# Shaping a nanobody against a Collinsella response regulator

The surface this nanobody covers is a helical patch of leucine, alanine and serine, bordered by charged side chains and an adjoining loop and strand. It belongs to a LytR/AlgR family response regulator transcription factor from Collinsella.

Target sequence: MLKIIACDDDVAFQDNLHRMINRWSAETGTAVDVALVTRGEDLLARHAASRADIIMLDMIMPLVNGMDTARELRQSDTAVRLVFLTSSPEFALESYEVRAFDYLLKPVTYERAAQLLDARDPACRPRLWHQEH

Starting nanobody: EVQLVESGGGLVQAGGSLRLSCAASGFTFSSNYMTWYRQAPGKEREWVAAIFVRGRAYYADSVKGRFTISRDNSKNTVYLQMNSLKPEDTAVYYCNVNVSLGLYTSENYWGQGTQVTVSS

Modelled complex:
């Protein structure tokens, strides 16, 4: 069972992302438990009650909330795989600060989402450094 | 070696109070949120409360307003103050931490538990 929390205030994007995760689950036979939330406080509360394996966090809408949530999380959990949902790679320094596992650039394709989910194996190196090199 | 040792359990009458402690060692306490769980006989283990390093705390609905989680990072200890105890709070209480073992790898560690019995 792979536990995923996705935090993004764009409901249409969330629905599409959820469909991609469910498709990947069906194609790979990996069971998933997906929680969709729209606020950083709800993400932190949900993670505290039921620890996620992967957290996907929107960085596009008010940058302060997304980065503040990531910092709060990392001060108390250094192991969870944190994935940034963004329209631009300009968050490179911020991703290093909080040890982000990967990016998903919007609009997200199934191929990119599946690559990220396939790479969640603990033995794999972080995608930020491993992309095509 | 990661070790978690719970203490402070016992027998108490309904409406009473108990304070549980969990002494932690073998990991960086000040970098990890800490969690309390409980398990009654014949039931699944249930989440009770968690506390983040800077003191932000979260509670299960069944204990909100009656239980308070706290931590002392200088003593590597997490506490659970349980007030207004009810018979349904009767359980073994466990301390838990999820500790990084390496890059994106982690493991859950549990204490041995401490019995809380609330008589009516």
């Amino acid at each position: 069972m792979l536990k995923i929390i996705a935090c993004d205030d764009d409901v249409a994007f969330q629905d599409n992302l959820h469909r991609m995760i469910n498709r990947w689950s069906a194609e790979t036979g990996t069971a998933v438990d997906v929680a969709l939330v729209t606020r950083g406080e709800d993400l932190l509360a949900r993670h505290a009650a039921s620890r996620a394996d992967i957290i996907m966090l929107d960085m596009i809408m008010p940058l302060v909330n997304g980065m503040d949530t990531a910092r709060e999380l990392r001060q108390s959990d250094t192991a969870v795989r944190l994935v940034f949902l963004t329209s631009s790679p300009e968050f490179a320094l911020e991703s290093y600060e909080v040890r982000a596992f990967d990016y998903l650039l919007k609009p997200v394709t199934y191929e990119r989402a599946a690559q990220l989910l396939d790479a969640r194996d603990p033995a794999c190196r972080p995608r930020l450094w491993h992309q095509e090199h | 070696e990661v070790q978690l040792v719970e203490s402070g359990g016992g027998l108490v009458q309904a409406g009473g109070s108990l304070r549980l402690s969990c002494a932690a060692s073998g990991f960086t306490f000040s970098s990890n949120y800490m969690t309390w769980y409980r398990q009654a006989p014949g039931k699944e283990r249930e989440w009770v409360a968690a506390i983040f390093v800077r003191g932000r705390a979260y509670y299960a609905d069944s204990v909100k307003g009656r239980f308070t989680i706290s931590r002392d990072n200088s003593k590597n200890t997490v506490y659970l103050q349980m007030n207004s105890l009810k018979p349904e709070d009767t359980a073994v209480y466990y301390c838990n931490v999820n500790v990084s073992l390496g890059l994106y790898t982690s493991e859950n560690y549990w204490g041995q538990g401490t019995q809380v019995t609330v008589s009516s």

Numbering runs sequentially along each chain, without an antibody scheme. Initially, the binder's CDR2 and framework W47 cover the helices around target A48 and S76, CDR1 meets target S76 and D77, and CDR3 reaches target R51, R81 and F101.

All structures and outcomes here are computed, and none comes from an experiment. Each mutant carries substitutions in the binder and is compared with its parent, the best design so far, called the incumbent.

## 1. S31D, Y33G, Y104T, S106D

Predicted binding after S31D, Y33G, Y104T and S106D is far weaker. In the incumbent, Y33 rests against target S76 and D77, and Y104 against target R81 and F101. Losing both rings may be costly, but the mutant cannot be placed reliably, so its contacts are unknown.

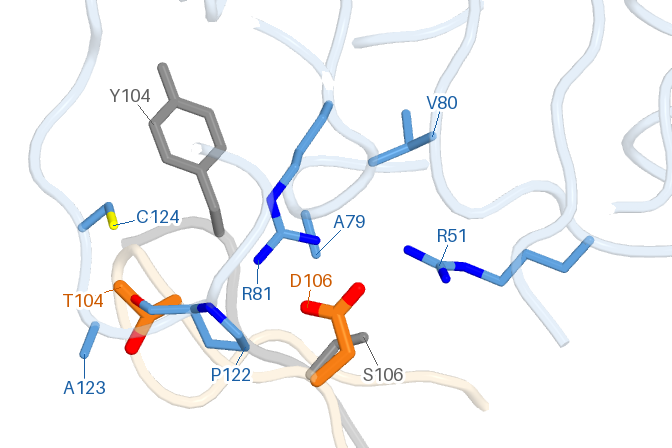
Y104T and S106D overlaid on the incumbent's pose near target R51, A79 and R81, with old side chains gray, new ones orange and target residues blue. In every panel, a dashed line is a polar contact in that particular model; the text follows the consensus of the predictions, so the two can differ.

## 2. A50W, R56H, S100F, S106D

The binder carrying A50W, R56H, S100F and S106D falls far below the incumbent in predicted binding. No dependable pose emerges. Bulky rings may crowd the places where A50 grazes target A48 and S100 grazes target T78 and A79, while histidine is unlikely to preserve R56's salt bridge to target E41.

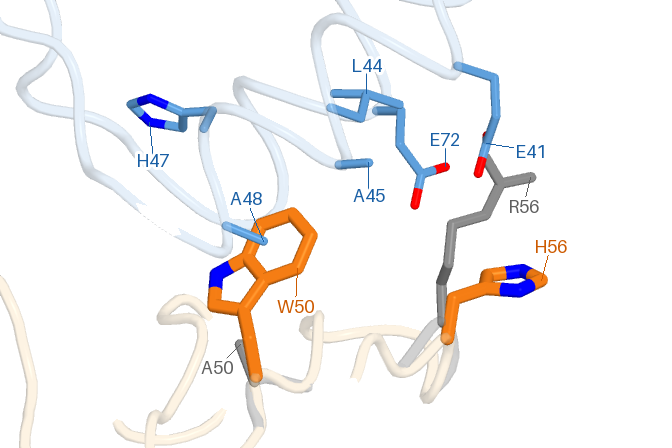
A50W and R56H overlaid on the incumbent's pose near target E41, L44 and A48.

## 3. N32D, F52L, Y58W, Y104L

With N32D, F52L, Y58W and Y104L, predicted binding moves sharply downward. The incumbent's F52 and Y58 both cover target L44 and A48. Shrinking one and enlarging the other could spoil that fit, although no trustworthy pose shows which substitution matters.

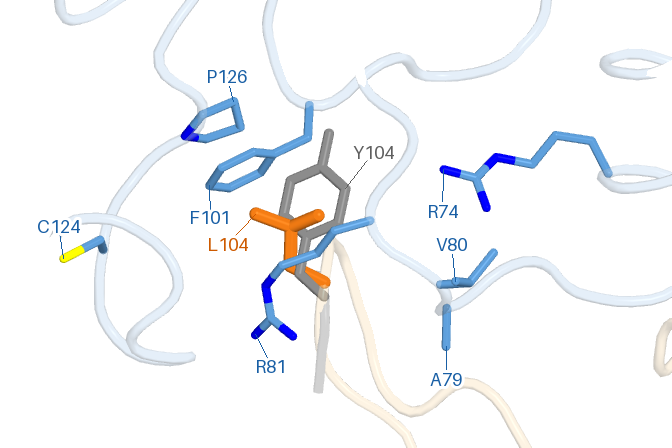
Y104L overlaid on the incumbent's pose near target R81 and F101.

## 4. G102R, L103I

On this prediction, G102R and L103I would make binding weaker. Neither glycine nor arginine at binder position 102 holds a steady contact. I103 leans on target R99, which L103 only brushes, so the contacts do not explain the decline.

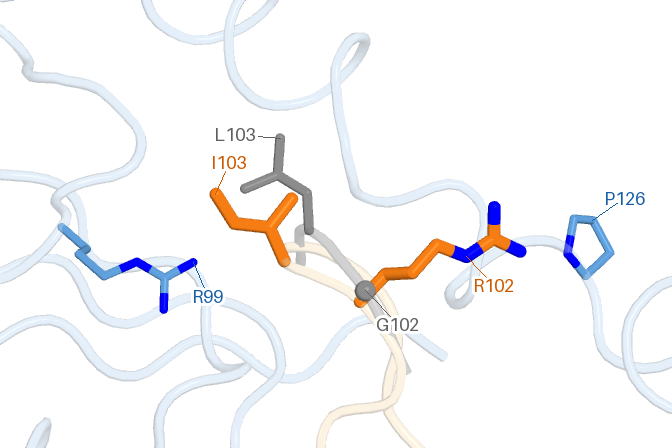
L103I and G102R with target R99 and P126.

## 5. S31N, R56P, Y104N, T105R

If S31N, R56P, Y104N and T105R are made, the nanobody is expected to bind far worse. Its placement becomes uncertain. Proline removes the charge that pairs with target E41 and may distort CDR2, while asparagine lacks the ring that meets target R81 and F101.

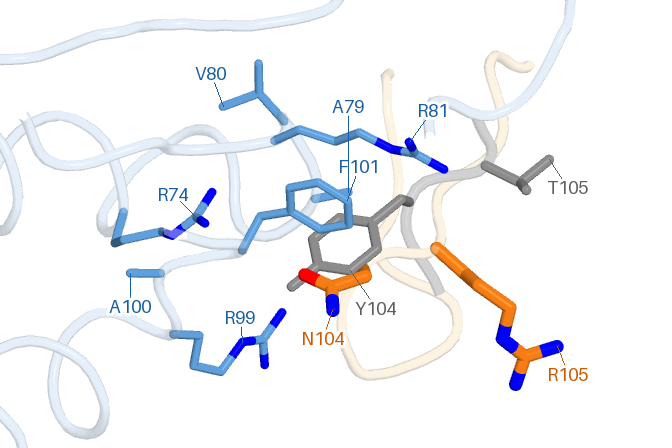
Y104N and T105R with target A79, R81 and F101.

## 6. N32G, Y33Q, F52Y, L103R

Computed binding after N32G, Y33Q, F52Y and L103R is weaker. Q33 and Y52 hydrogen-bond to the backbone of target A48 and L44, respectively, and R103 lies against target F101. However, binder position 33 loses its hold on target S76 and D77, and Y58 slips off target A48. These losses may outweigh the gains.

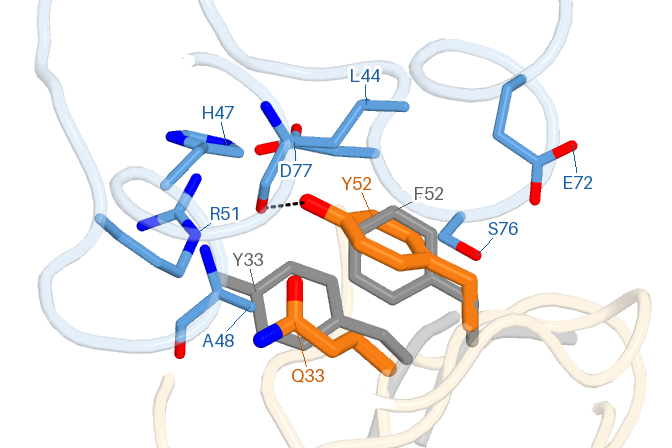
F52Y and Y33Q with target L44, A48, S76 and D77.

## 7. S31V, Y58I, L103F, Y104G

The mutant carrying S31V, Y58I, L103F and Y104G greatly underperforms the incumbent in predicted binding. Y58I removes a ring from target L44, A45 and A48, and Y104G removes another from target R81 and F101. With no credible pose, their individual costs remain unclear.

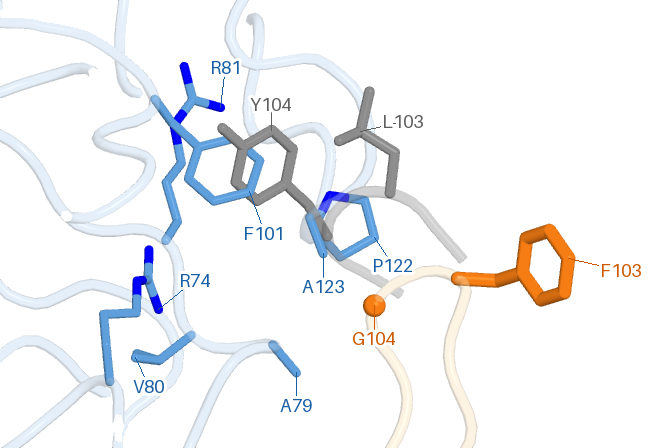
Y104G and L103F with target A79, R81 and F101.

## 8. S31K, Y58F

S31K and Y58F move predicted binding upward, and this mutant becomes the incumbent. F58 gives up tyrosine's hydrogen bond to target E41 but still covers target L44, A45 and A48, a nonpolar patch suited to phenylalanine. K31, like serine, only skims target Q75, S76 and D77. Elsewhere, T105 gains contact with target C124. Neither substitution can be credited alone.

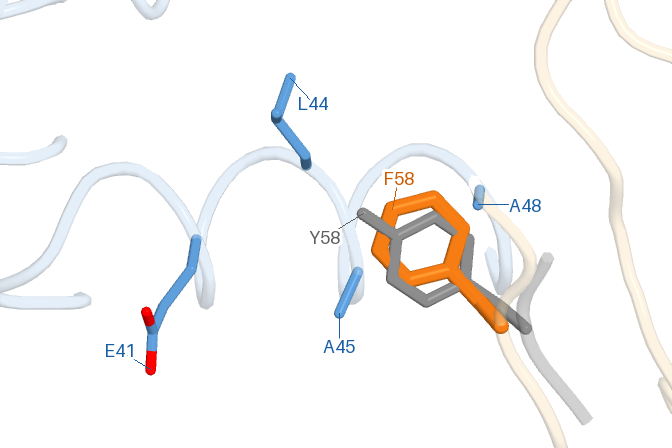
Y58F with target E41, L44, A45 and A48.

## 9. K31R, Y33V, F58L, S106Y

As modelled, K31R, Y33V, F58L and S106Y would make binding far weaker. Valine and leucine offer the target helices less surface than the rings they replace, and tyrosine may not fit where S106 hydrogen-bonds to target R51. No reliable pose confirms either explanation.

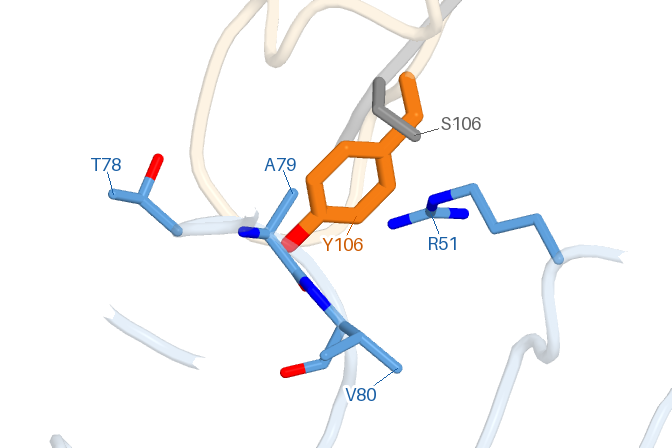
S106Y overlaid on the incumbent's pose near target R51, T78 and A79.

## 10. R56K, F58P, S100R, Y104D

Given R56K, F58P, S100R and Y104D, the nanobody is predicted to bind far worse. The new contacts are unresolved. Lysine retains the charge of R56, now paired with target E72, but proline removes F58's ring from the nonpolar patch, and aspartate puts a charge where Y104 meets target R81 and F101.

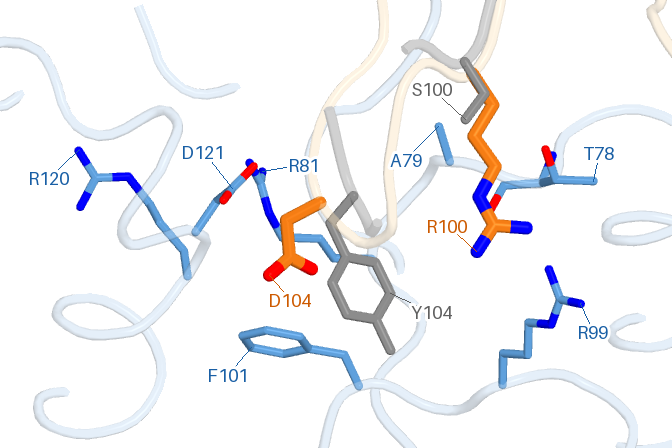
Y104D and S100R overlaid on the incumbent's pose near target A79, R81 and F101.

## 11. K31S, F58Y, L101T, G102S

Predicted binding after K31S, F58Y, L101T and G102S is far weaker, with no settled pose. The first two substitutions undo mutant 8. Binder L101 and G102 have no lasting target contacts, so any further cost may come from altered CDR3 shape.

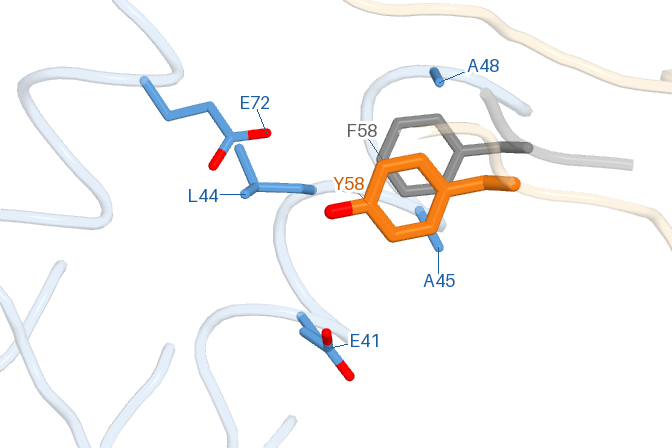
F58Y with target E41, L44, A45 and A48.

## 12. F52Y, Y104G

The binder carrying F52Y and Y104G trails the incumbent by a wide margin in computed binding. F52Y adds a hydroxyl beside target L44 and S76, while Y104G strips away the side chain resting on target R81 and F101. CDR3 may lose support without gaining a replacement, though the pose is too uncertain to tell.

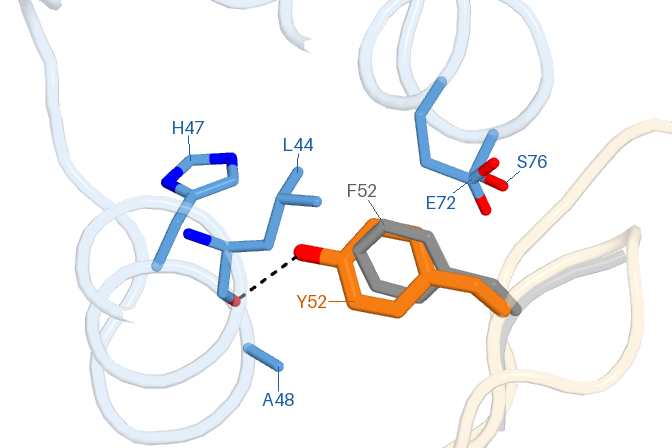
F52Y with target L44, A48 and S76.

## 13. Y33F, S106N

Y33F and S106N leave predicted binding about level, and the incumbent stays. F33 keeps the backbone hydrogen bond to target S76 and adds contact with target H47 and A48, suggesting that the hydroxyl is dispensable. N106 trades serine's hydrogen bond to target R51 for contact with target A79, and T105 leaves target C124. Gains and losses may cancel.

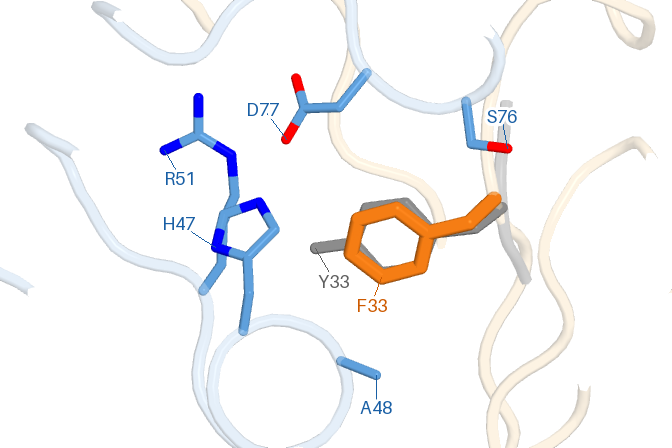
Y33F with target H47, A48, S76 and D77.

## 14. A50P, F58L

By this calculation, A50P and F58L would make binding far weaker. In the incumbent, both positions face target A48. Proline may disturb the strand leading into CDR2, and leucine may cover the helix less well than a ring, but no convincing pose separates these possibilities.

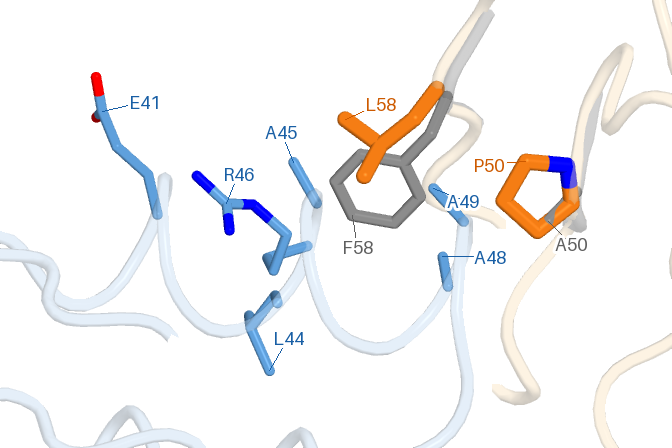
F58L and A50P overlaid on the incumbent's pose near target L44, A45 and A48.

## 15. V53T, F58Y, Y104G, T105D

If V53T, F58Y, Y104G and T105D are made, binding is expected to be far worse. Polarity rises where V53 meets target S76, F58 meets target L44 and T105 meets target C124, and Y104's ring disappears. The mutant has no well-defined placement, leaving the cause open.

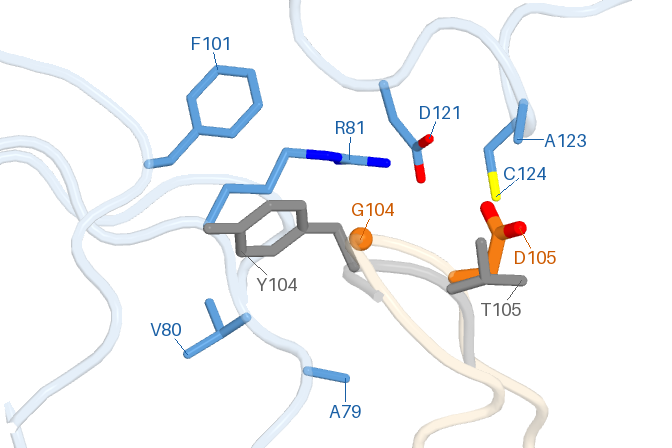
Y104G and T105D overlaid on the incumbent's pose near target R81, F101 and C124.

## 16. F52Y, G102R, L103I, Y104G

Predicted binding after F52Y, G102R, L103I and Y104G is stronger, and all four are kept. Y52 retains phenylalanine's contacts with target L44 and S76, adds target A48, and hydrogen-bonds to the backbone of target L44.

CDR3 changes its grip. In place of Y104's contacts with target R81 and F101, G104 forms a backbone-to-backbone hydrogen bond with target A79. R102 reaches target W129, I103 lightly brushes the region around target A79, and S100 gains a hydrogen bond to target D77. The losses include R56's salt bridge to target E72 and N98's hydrogen bond to target R51.

This design differs from mutant 12 only by G102R and L103I, so that pair makes the difference here, despite weakening predicted binding in mutant 4. Plausibly, glycine permits a new loop path that its altered neighbours support.

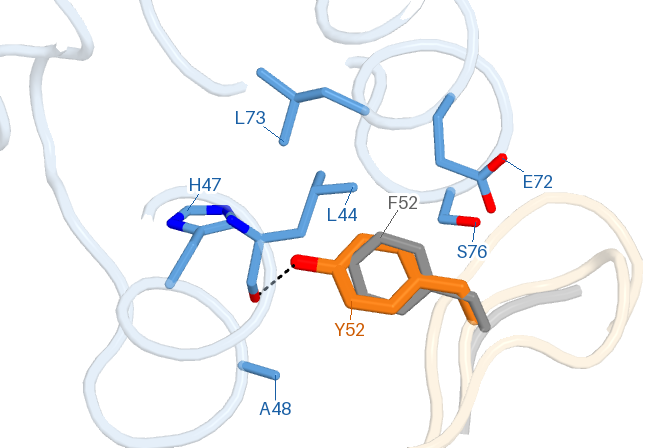
F52Y with target L44, H47, A48 and S76.

## What this target wants from a binder

The best design is mutant 16, which carries S31K, F52Y, Y58F, G102R, L103I and Y104G. Its interface is confidently modelled, and its predicted binding is far better than the starting nanobody's.

Final sequence: EVQLVESGGGLVQAGGSLRLSCAASGFTFSKNYMTWYRQAPGKEREWVAAIYVRGRAFYADSVKGRFTISRDNSKNTVYLQMNSLKPEDTAVYYCNVNVSLRIGTSENYWGQGTQVTVSS

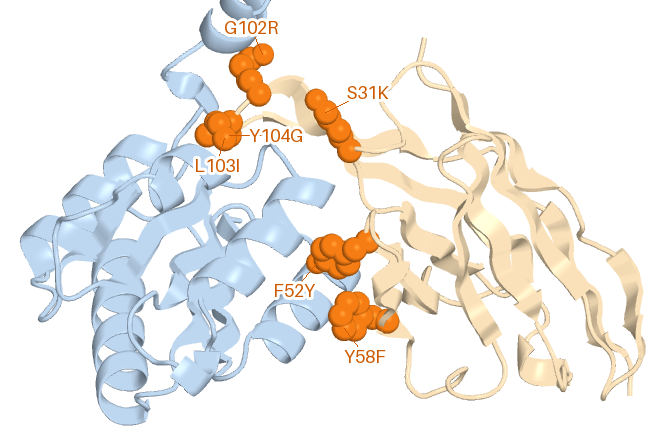
The final complex, with the target pale blue, the binder pale orange and side chains that differ from the start as orange spheres.

The predictions favor aromatic side chains over the target helix spanning L44 to A49, supplied by binder W47, Y52 and F58, with a small A50 alongside. They also favor a ring at binder position 33, tyrosine or phenylalanine, against target S76 and D77. At the edge of the site, V53 holds target S76 and the positive R56 pairs with target E41.

In CDR3, the favored arrangement combines R102, I103 and G104, while the small polar S100 and S106 hydrogen-bond to target D77 and R51, respectively.

The predictions argue against removing Y104's ring without the accompanying loop substitutions. They also disfavor nonaromatic residues at binder positions 33, 52 and 58, proline in or beside CDR2, and bulky residues at binder positions 50 and 100. Each caution rests on mutants with several substitutions, so a side chain is best judged together with its neighbours.